# Reading mutations in a minibinder against a DUF4268 protein

A tyrosine stands on one helix of the target, a DUF4268 domain-containing protein from Bacteroidota, in a site that mixes nonpolar and acidic side chains. A 64-residue minibinder meets this site with two helices. Every structure and binding effect described here is computed, not measured.

Target sequence: MYSKTEVTQLRQAFWTTFGQYMQPVPSAEGLPANWISYKTGLKHVYFRLQADGKRASIGIELTHPDADMRELFFEQFQALKAMLEETLGETWQWEPDTQDANGQAIGRIYQELAPVNLFNRDDWPSLISFFKPRLIALDEFWSTAQYAFDELR

Starting binder: MSEREYLAERRRPIRAIIDRANAEAASMQRNLGEGDLKRGYAALMVRLKPEFREILEISRAQAQ

A model of the two together, with the target as the first chain:
């Protein structure tokens, strides 16, 4: 059981530690990358890393407020599914119409690790081993795939 | 015309590239062992990048 202050400090400490692990890793283009604040270059397309006391997830979130546009983005990712999942080395979960924590309608393409507890430092190696290779693979995929989305701006 | 319909029309060349790539990927799955398949997909992604970028350059030129 953790106090509110411990929760805040452990969350910040974890993401700082993860950022340090990622700092020496170049992008697929061979350039430095901001892995913690990853910029896809497209509005309404985000790479999201999440973790709490029960689970962790990494994925692509499609957040366009217009449902038809959100569906169009999702269909474009579906057309690239084989390339994405081969780059990842595993299958992911594809949810065209779900909700974020605030109840906003989104599309999600993601993988989950559970059970895991970010507030238990003993679980941090598992969290890092889960996030790091998948984030590197997402960036590798995106180095090519982003150009397939320029017409969807 | 709706924005969705307009964008679907404009991205038709991109979809053609993706469809061909998926057909090539399916052929690799039929013909290659697992290690060769991984290398084949990596090579395919490398080739797709300039194809996508060329369509963008043509589209931007035509919009002017």
């Amino acid at each position: 059981m953790y106090s509110k202050t411990e929760v805040t400090q452990l969350r910040q400490a974890f993401w700082t530690t993860f950022g340090q692990y990622m700092q020496p890793v170049p992008s697929a283009e061979g350039l430095p990358a901001n892995w913690i604040s990853y910029k896809t270059g497209l509005k309404h397309v985000y790479f999201r890393l999440q973790a709490d006391g029960k689970r962790a997830s990494i994925g692509i979130e499609l957040t366009h407020p217009d449902a038809d546009m959100r569906e169009l983005f999702f269909e474009q990712f579906q057309a690239l599914k084989a390339m994405l999942e081969e780059t990842l080395g595993e299958t992911w979960q594809w949810e065209p119409d779900t909700q974020d924590a605030n109840g906003q309608a989104i599309g999600r393409i993601y993988q989950e690790l559970a059970p895991v507890n970010l507030f238990n430092r003993d679980d941090w190696p598992s969290l890092i081993s889960f996030f790091k290779p998948r984030l590197i693979a997402l960036d590798e995929f995106w180095s090519t795939a982003q150009y397939a989305f320029d017409e969807l701006r | 015309m709706s924005e969705r319909e307009y964008l679907a029309e404009r991205r038709r060349p991109i979809r053609a590239i993706i469809d061909r790539a998926n057909a090539e990927a399916a052929s690799m799955q039929r013909n290659l062992g697992e290690g060769d398949l991984k290398r084949g997909y990596a090579a395919l992604m490398v080739r797709l990048k300039p194809e996508f970028r060329e369509i963008l350059e043509i589209s931007r030129a035509q919009a002017q």

Each variant mutates the running best, initially the starting binder, and is compared with it.

## F52→M

Binder F52, on helix 2, rests against target T144, Y147 and A148. Could methionine give a tighter hold?

Prediction: No, a looser hold. Methionine reaches the same residues, so the contacts alone do not explain it; a rigid ring may fit better.

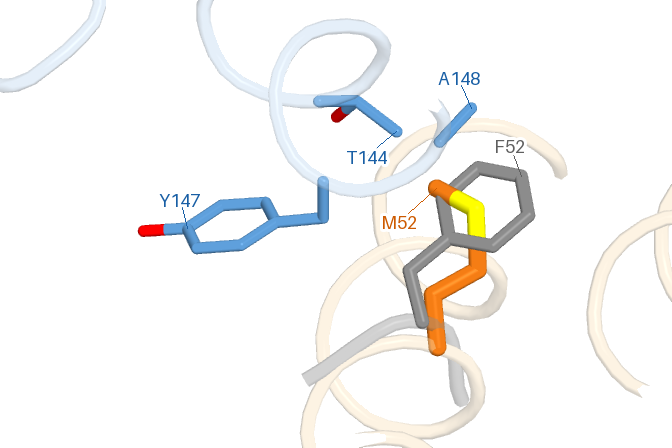
F52→M, with the old side chain gray, the new one orange, and target T144, Y147 and A148 blue. Each close-up shows one of several predicted models, with close polar atoms joined by dashes; a bond that most other predictions lack is treated as absent in the text.

## F52→L

If leucine instead replaces that ring beside target T144, Y147 and A148, which way does binding move?

Prediction: Sharply downward, most likely. Leucine keeps Y147 and A148 but loses T144, a contact that may matter in this version of the binder.

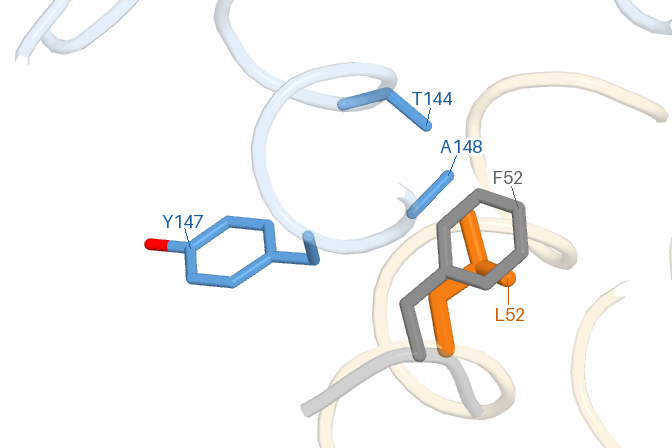
F52→L beside target T144, Y147 and A148.

## I18→M

Binder I18, on helix 1, nestles against target A79 and L80. What is methionine likely to do to binding?

Prediction: Likely diminish it greatly. No reliable bound arrangement emerges. Perhaps this nonpolar spot suits compact isoleucine better than a longer chain.

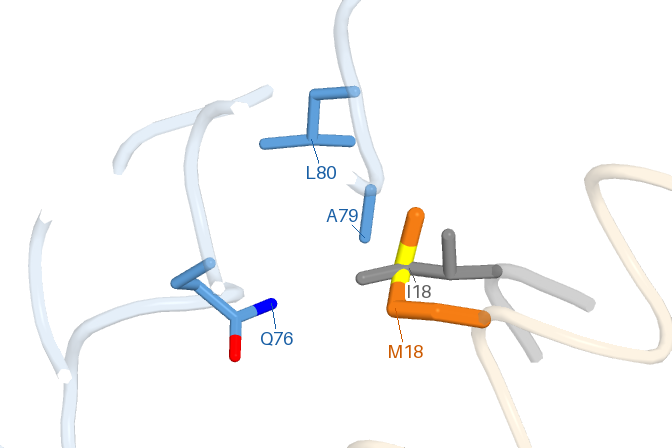
I18→M near target Q76, A79 and L80.

## F52→H

Binder F52 offers target T144, Y147 and A148 a nonpolar ring. Does histidine leave binding better or worse?

Prediction: Much worse. The binder cannot be placed with confidence, possibly because a smaller, polar ring is costly to bury here.

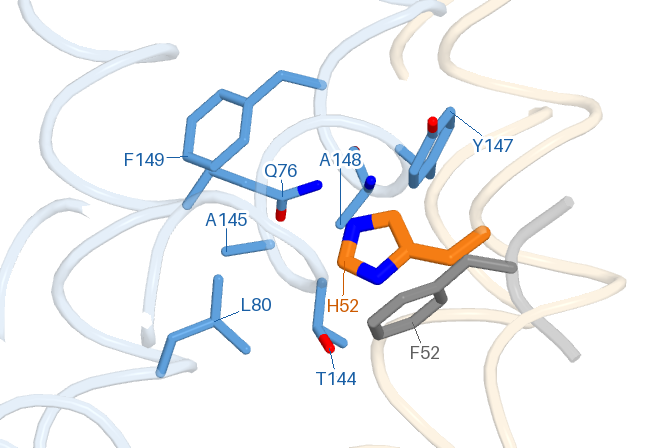
F52→H, overlaid on the earlier pose, among target residues including T144, Y147 and A148.

## Y41→L

Binder Y41, on helix 2, lies against target A82, M83 and E86. Does a leucine variant gain or lose affinity?

Prediction: It loses affinity. Leucine retains only E86. Binder Q29 gains a hydrogen bond to target E86, while binder R4 loses its bond to the target D68 backbone. Reduced cover over A82 and M83 is a plausible cause.

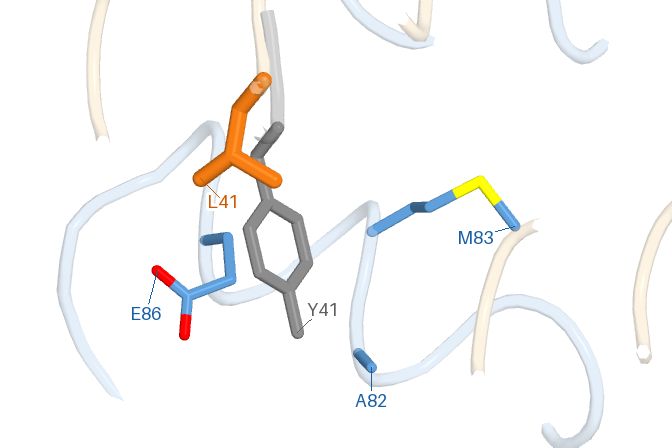
Y41→L beside target A82, M83 and E86.

## N22→V

Binder N22, on helix 1, hydrogen-bonds to the backbone of target A79. Could valine tighten the hold?

Prediction: No, it loosens greatly, and the pose becomes uncertain. Valine cannot make that bond, though its branched, nonpolar shape may be the larger problem.

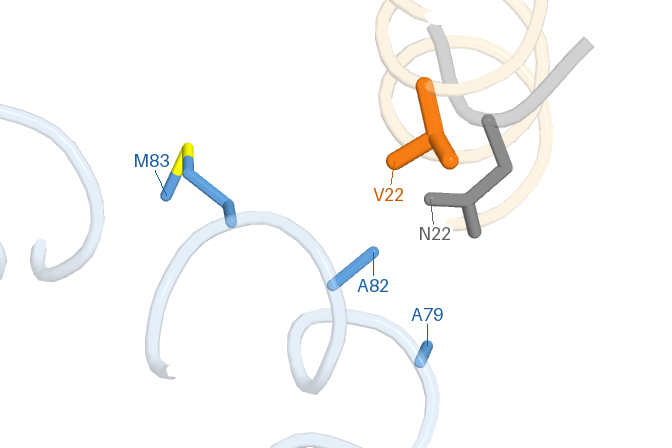
N22→V near target A79, A82 and M83.

## I14→Q and M45→A

Binder I14, on helix 1, touches target A148. Binder M45, on helix 2, contacts target M83, F141 and T144, and its backbone hydrogen-bonds to T144. With glutamine at 14 and alanine at 45, where does binding go?

Prediction: Far downward, with no dependable pose. Both mutations remove nonpolar surface, but their shares of the loss cannot be separated.

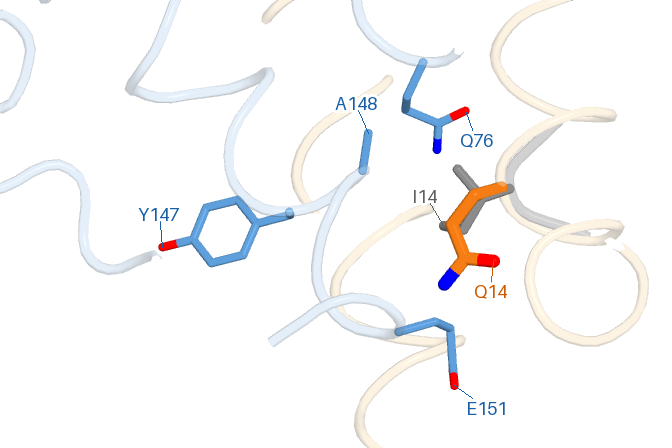
I14→Q near target Q76, Y147, A148 and E151.

## R4→N

Binder R4, on helix 1, forms salt bridges with target E71 and E75, hydrogen-bonds to the D68 backbone and leans on L72. How is asparagine likely to affect binding?

Prediction: It likely weakens it severely. Asparagine only grazes target D68, M69 and L72. This acidic patch apparently rewards arginine's reach and positive charge.

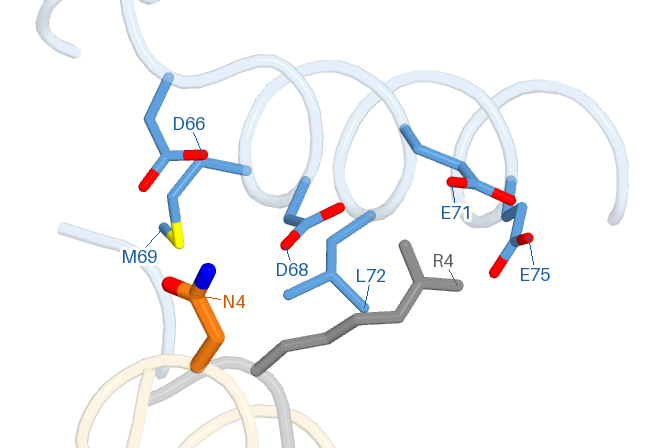
R4→N near target D68, M69, E71, L72 and E75.

## M45→V

Binder M45 stretches to target M83, F141 and T144. Is binding better or worse with valine there?

Prediction: Far worse, and the binder's placement is unclear. Valine is probably too short to span these residues, and it also favors helices less.

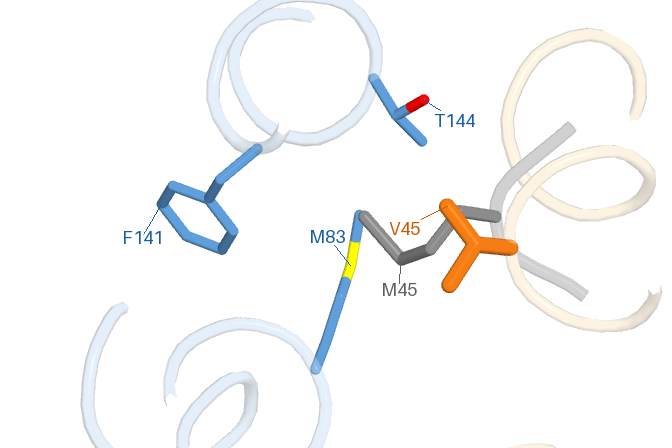
M45→V beside target M83, F141 and T144.

## L56→N

Binder L56, on helix 2, sits against target D150. Does asparagine bring a gain or a loss of affinity?

Prediction: A gain. Asparagine keeps that contact and adds hydrogen bonds to D150 and the target Y147 backbone. An amide seems better matched to these polar partners. L56→N joins the running best.

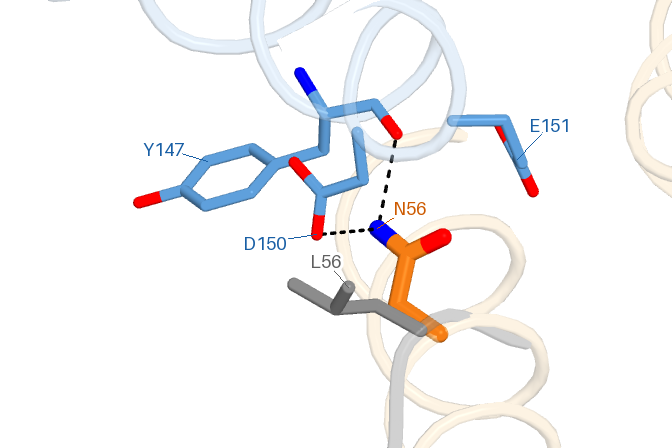
L56→N beside target Y147, D150 and E151.

## F52→L alongside N56

Binder F52 still meets target T144, Y147 and A148. Could leucine give this running best a tighter hold?

Prediction: No, the hold stays similar. Leucine again loses T144, and binder N56 loses its hydrogen bond to target D150. However, binder R4, L48 and K49 pick up target E71, T144 and S143, respectively, which may compensate. A mutation's cost can thus depend on its surroundings. F52 stays.

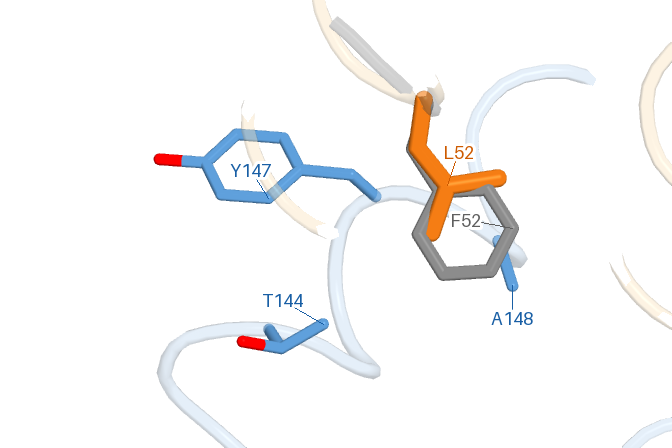
F52→L with target T144, Y147 and A148.

## R10→V

Binder R10, on helix 1, lies along target E151. If it becomes valine, which way does binding move?

Prediction: Probably nowhere. Valine still touches E151, though binder R15 loses contact with target A79. The charge at position 10 appears dispensable, but the running best keeps R10.

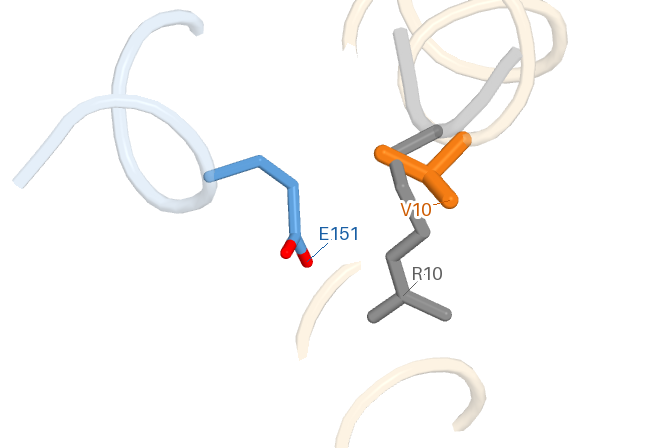
R10→V beside target E151.

## A21→I

Binder A21, on helix 1, just brushes target M83. What is isoleucine likely to do to binding?

Prediction: Likely reduce it drastically. No trustworthy pose results, suggesting that there is little room for a bulky, branched side chain.

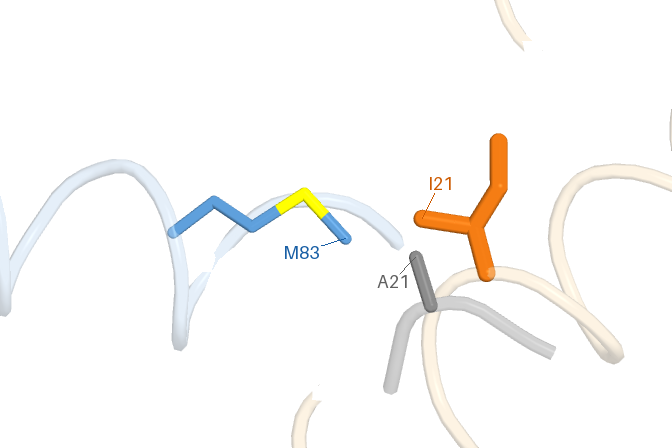
A21→I, overlaid on the earlier pose, beside target M83.

## R53→F

Binder R53, on helix 2, rests on target Y147. With phenylalanine there, does the variant bind the target better or worse than the running best?

Prediction: Worse. Phenylalanine also rests on Y147, so the contacts leave the decline unexplained.

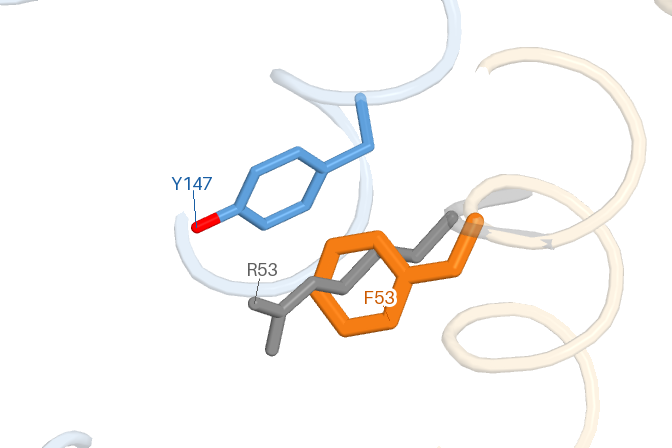
R53→F beside target Y147.

## F52→Y

Tyrosine adds a hydroxyl to binder F52, the ring facing target T144, Y147 and A148. Does this variant gain or lose affinity?

Prediction: It loses a great deal, and no convincing pose remains. The hydroxyl may crowd the site or be buried without a partner.

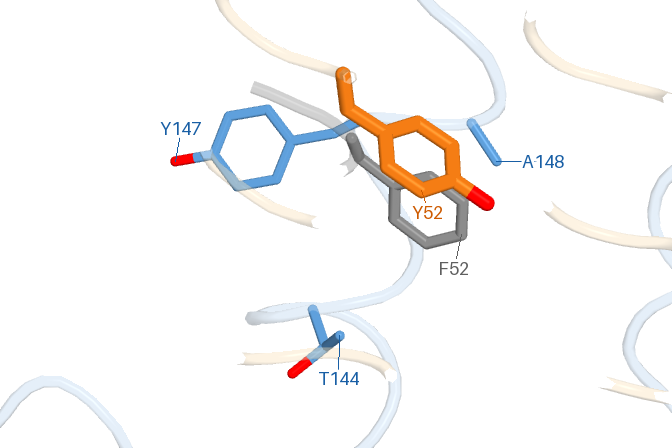
F52→Y near target T144, Y147 and A148.

## I18→H

Binder I18 contacts target A79 and L80. Could histidine strengthen the hold?

Prediction: No, the hold is much looser and the bound arrangement uncertain. Since nonpolar methionine also fares badly, shape probably matters here beyond polarity alone.

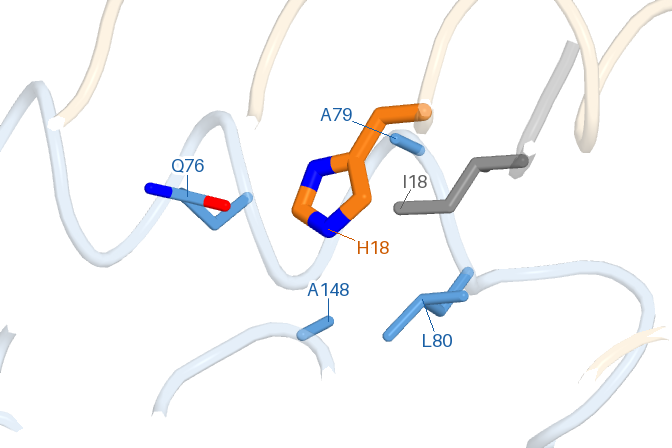
I18→H near target Q76, A79, L80 and A148.

## R11→L

Binder R11, on helix 1, hydrogen-bonds to target Q76 and touches L152. If the running best acquires leucine here, where does binding go?

Prediction: Strongly upward, most likely. Leucine settles among target L72, Q76, E151 and L152. Binder R15 now hydrogen-bonds to Q76, and binder R4 gains contact with target D68. Leucine seems to fill a partly nonpolar hollow while a neighbor takes over the polar role. R11→L is carried forward.

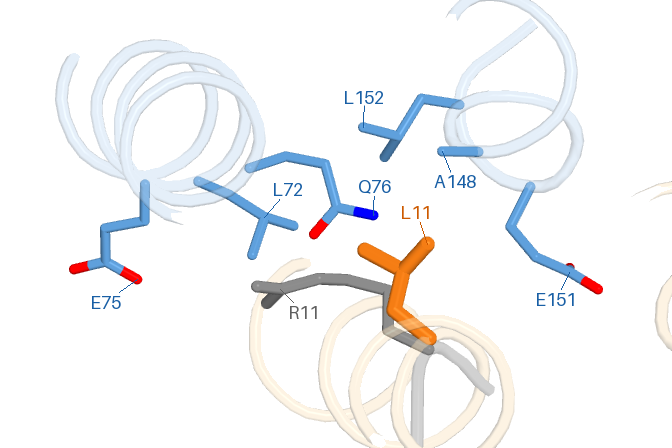
R11→L among target residues including L72, Q76, E151 and L152.

## A25→L and Y41→F

Binder A25, on helix 1, has no lasting contact with the target, while binder Y41 touches target M83 and E86. What are leucine at 25 and phenylalanine at 41 likely to do to binding?

Prediction: Likely enhance it. L25 reaches target A82, M83 and E86, and F41 meets M83, E86 and T87. Binder R4 also gains packing and a salt bridge with target E71, and binder L7 meets target L72. Fuller cover around M83 may explain the gain, though neither mutation can be credited alone. Both are kept.

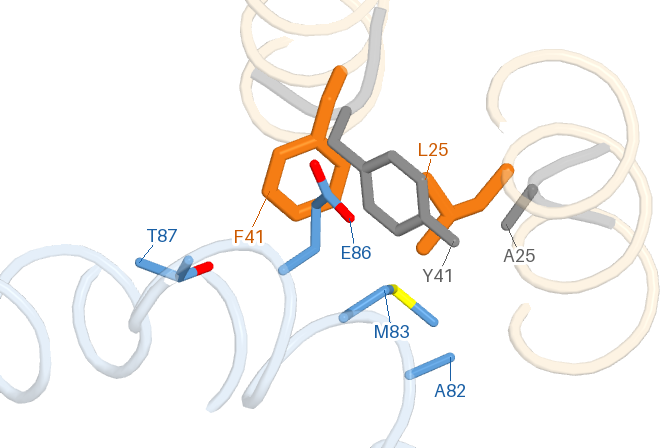
A25→L and Y41→F beside target A82, M83, E86 and T87.

## N22→S

Binder N22 still hydrogen-bonds to the target A79 backbone. Does serine leave binding better or worse?

Prediction: Neither; it looks about equal. Serine only skims target A79 and M83, so the bond seems unnecessary in this running best. Valine's earlier loss may reflect its shape or the different background. N22 stays.

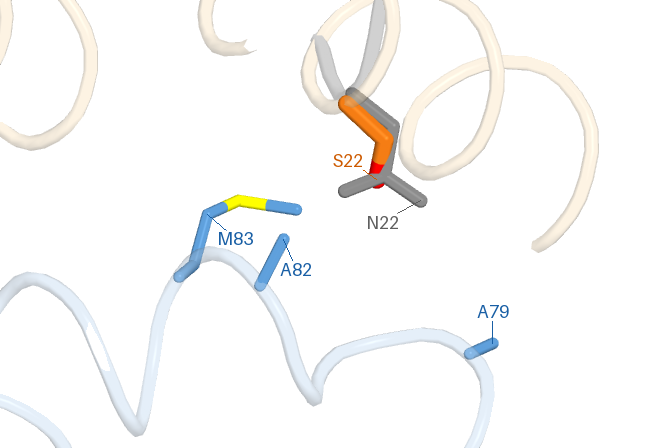
N22→S near target A79, A82 and M83.

## The resulting binder

The overall best carries R11→L, A25→L, Y41→F and L56→N. Its modelled interface is confident, and it is predicted to bind far better than the start.

Final binder: MSEREYLAERLRPIRAIIDRANAELASMQRNLGEGDLKRGFAALMVRLKPEFREINEISRAQAQ

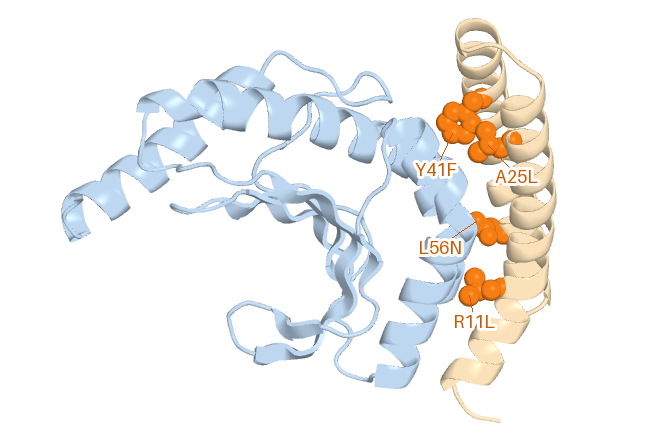
The final complex, with the target pale blue, the binder pale orange, and side chains that differ from the start as orange spheres.

## What this target wants

The predictions favor a closely fitted nonpolar center. On the binder, that means leucine at 11 against target L72 and L152, isoleucine at 18 against A79 and L80, methionine at 45 spanning M83 and T144, and phenylalanine at 52 against T144, Y147 and A148. Around target M83, they favor a small residue at binder position 21, with L25 and F41 as a pair.

At the polar margins, they favor binder R4 for target E71 and E75, binder N56 for target D150 and the Y147 backbone, and arginine over phenylalanine at binder position 53. Binder position 10 tolerates valine, and 22 tolerates serine.

The binder changes predicted to hurt include shortening R4 or M45, enlarging A21 to isoleucine, reshaping I18, and placing valine at 22 or leucine at 41. At 52, polar rings and methionine are disfavored, and leucine is tolerated only in the variant that also carries N56.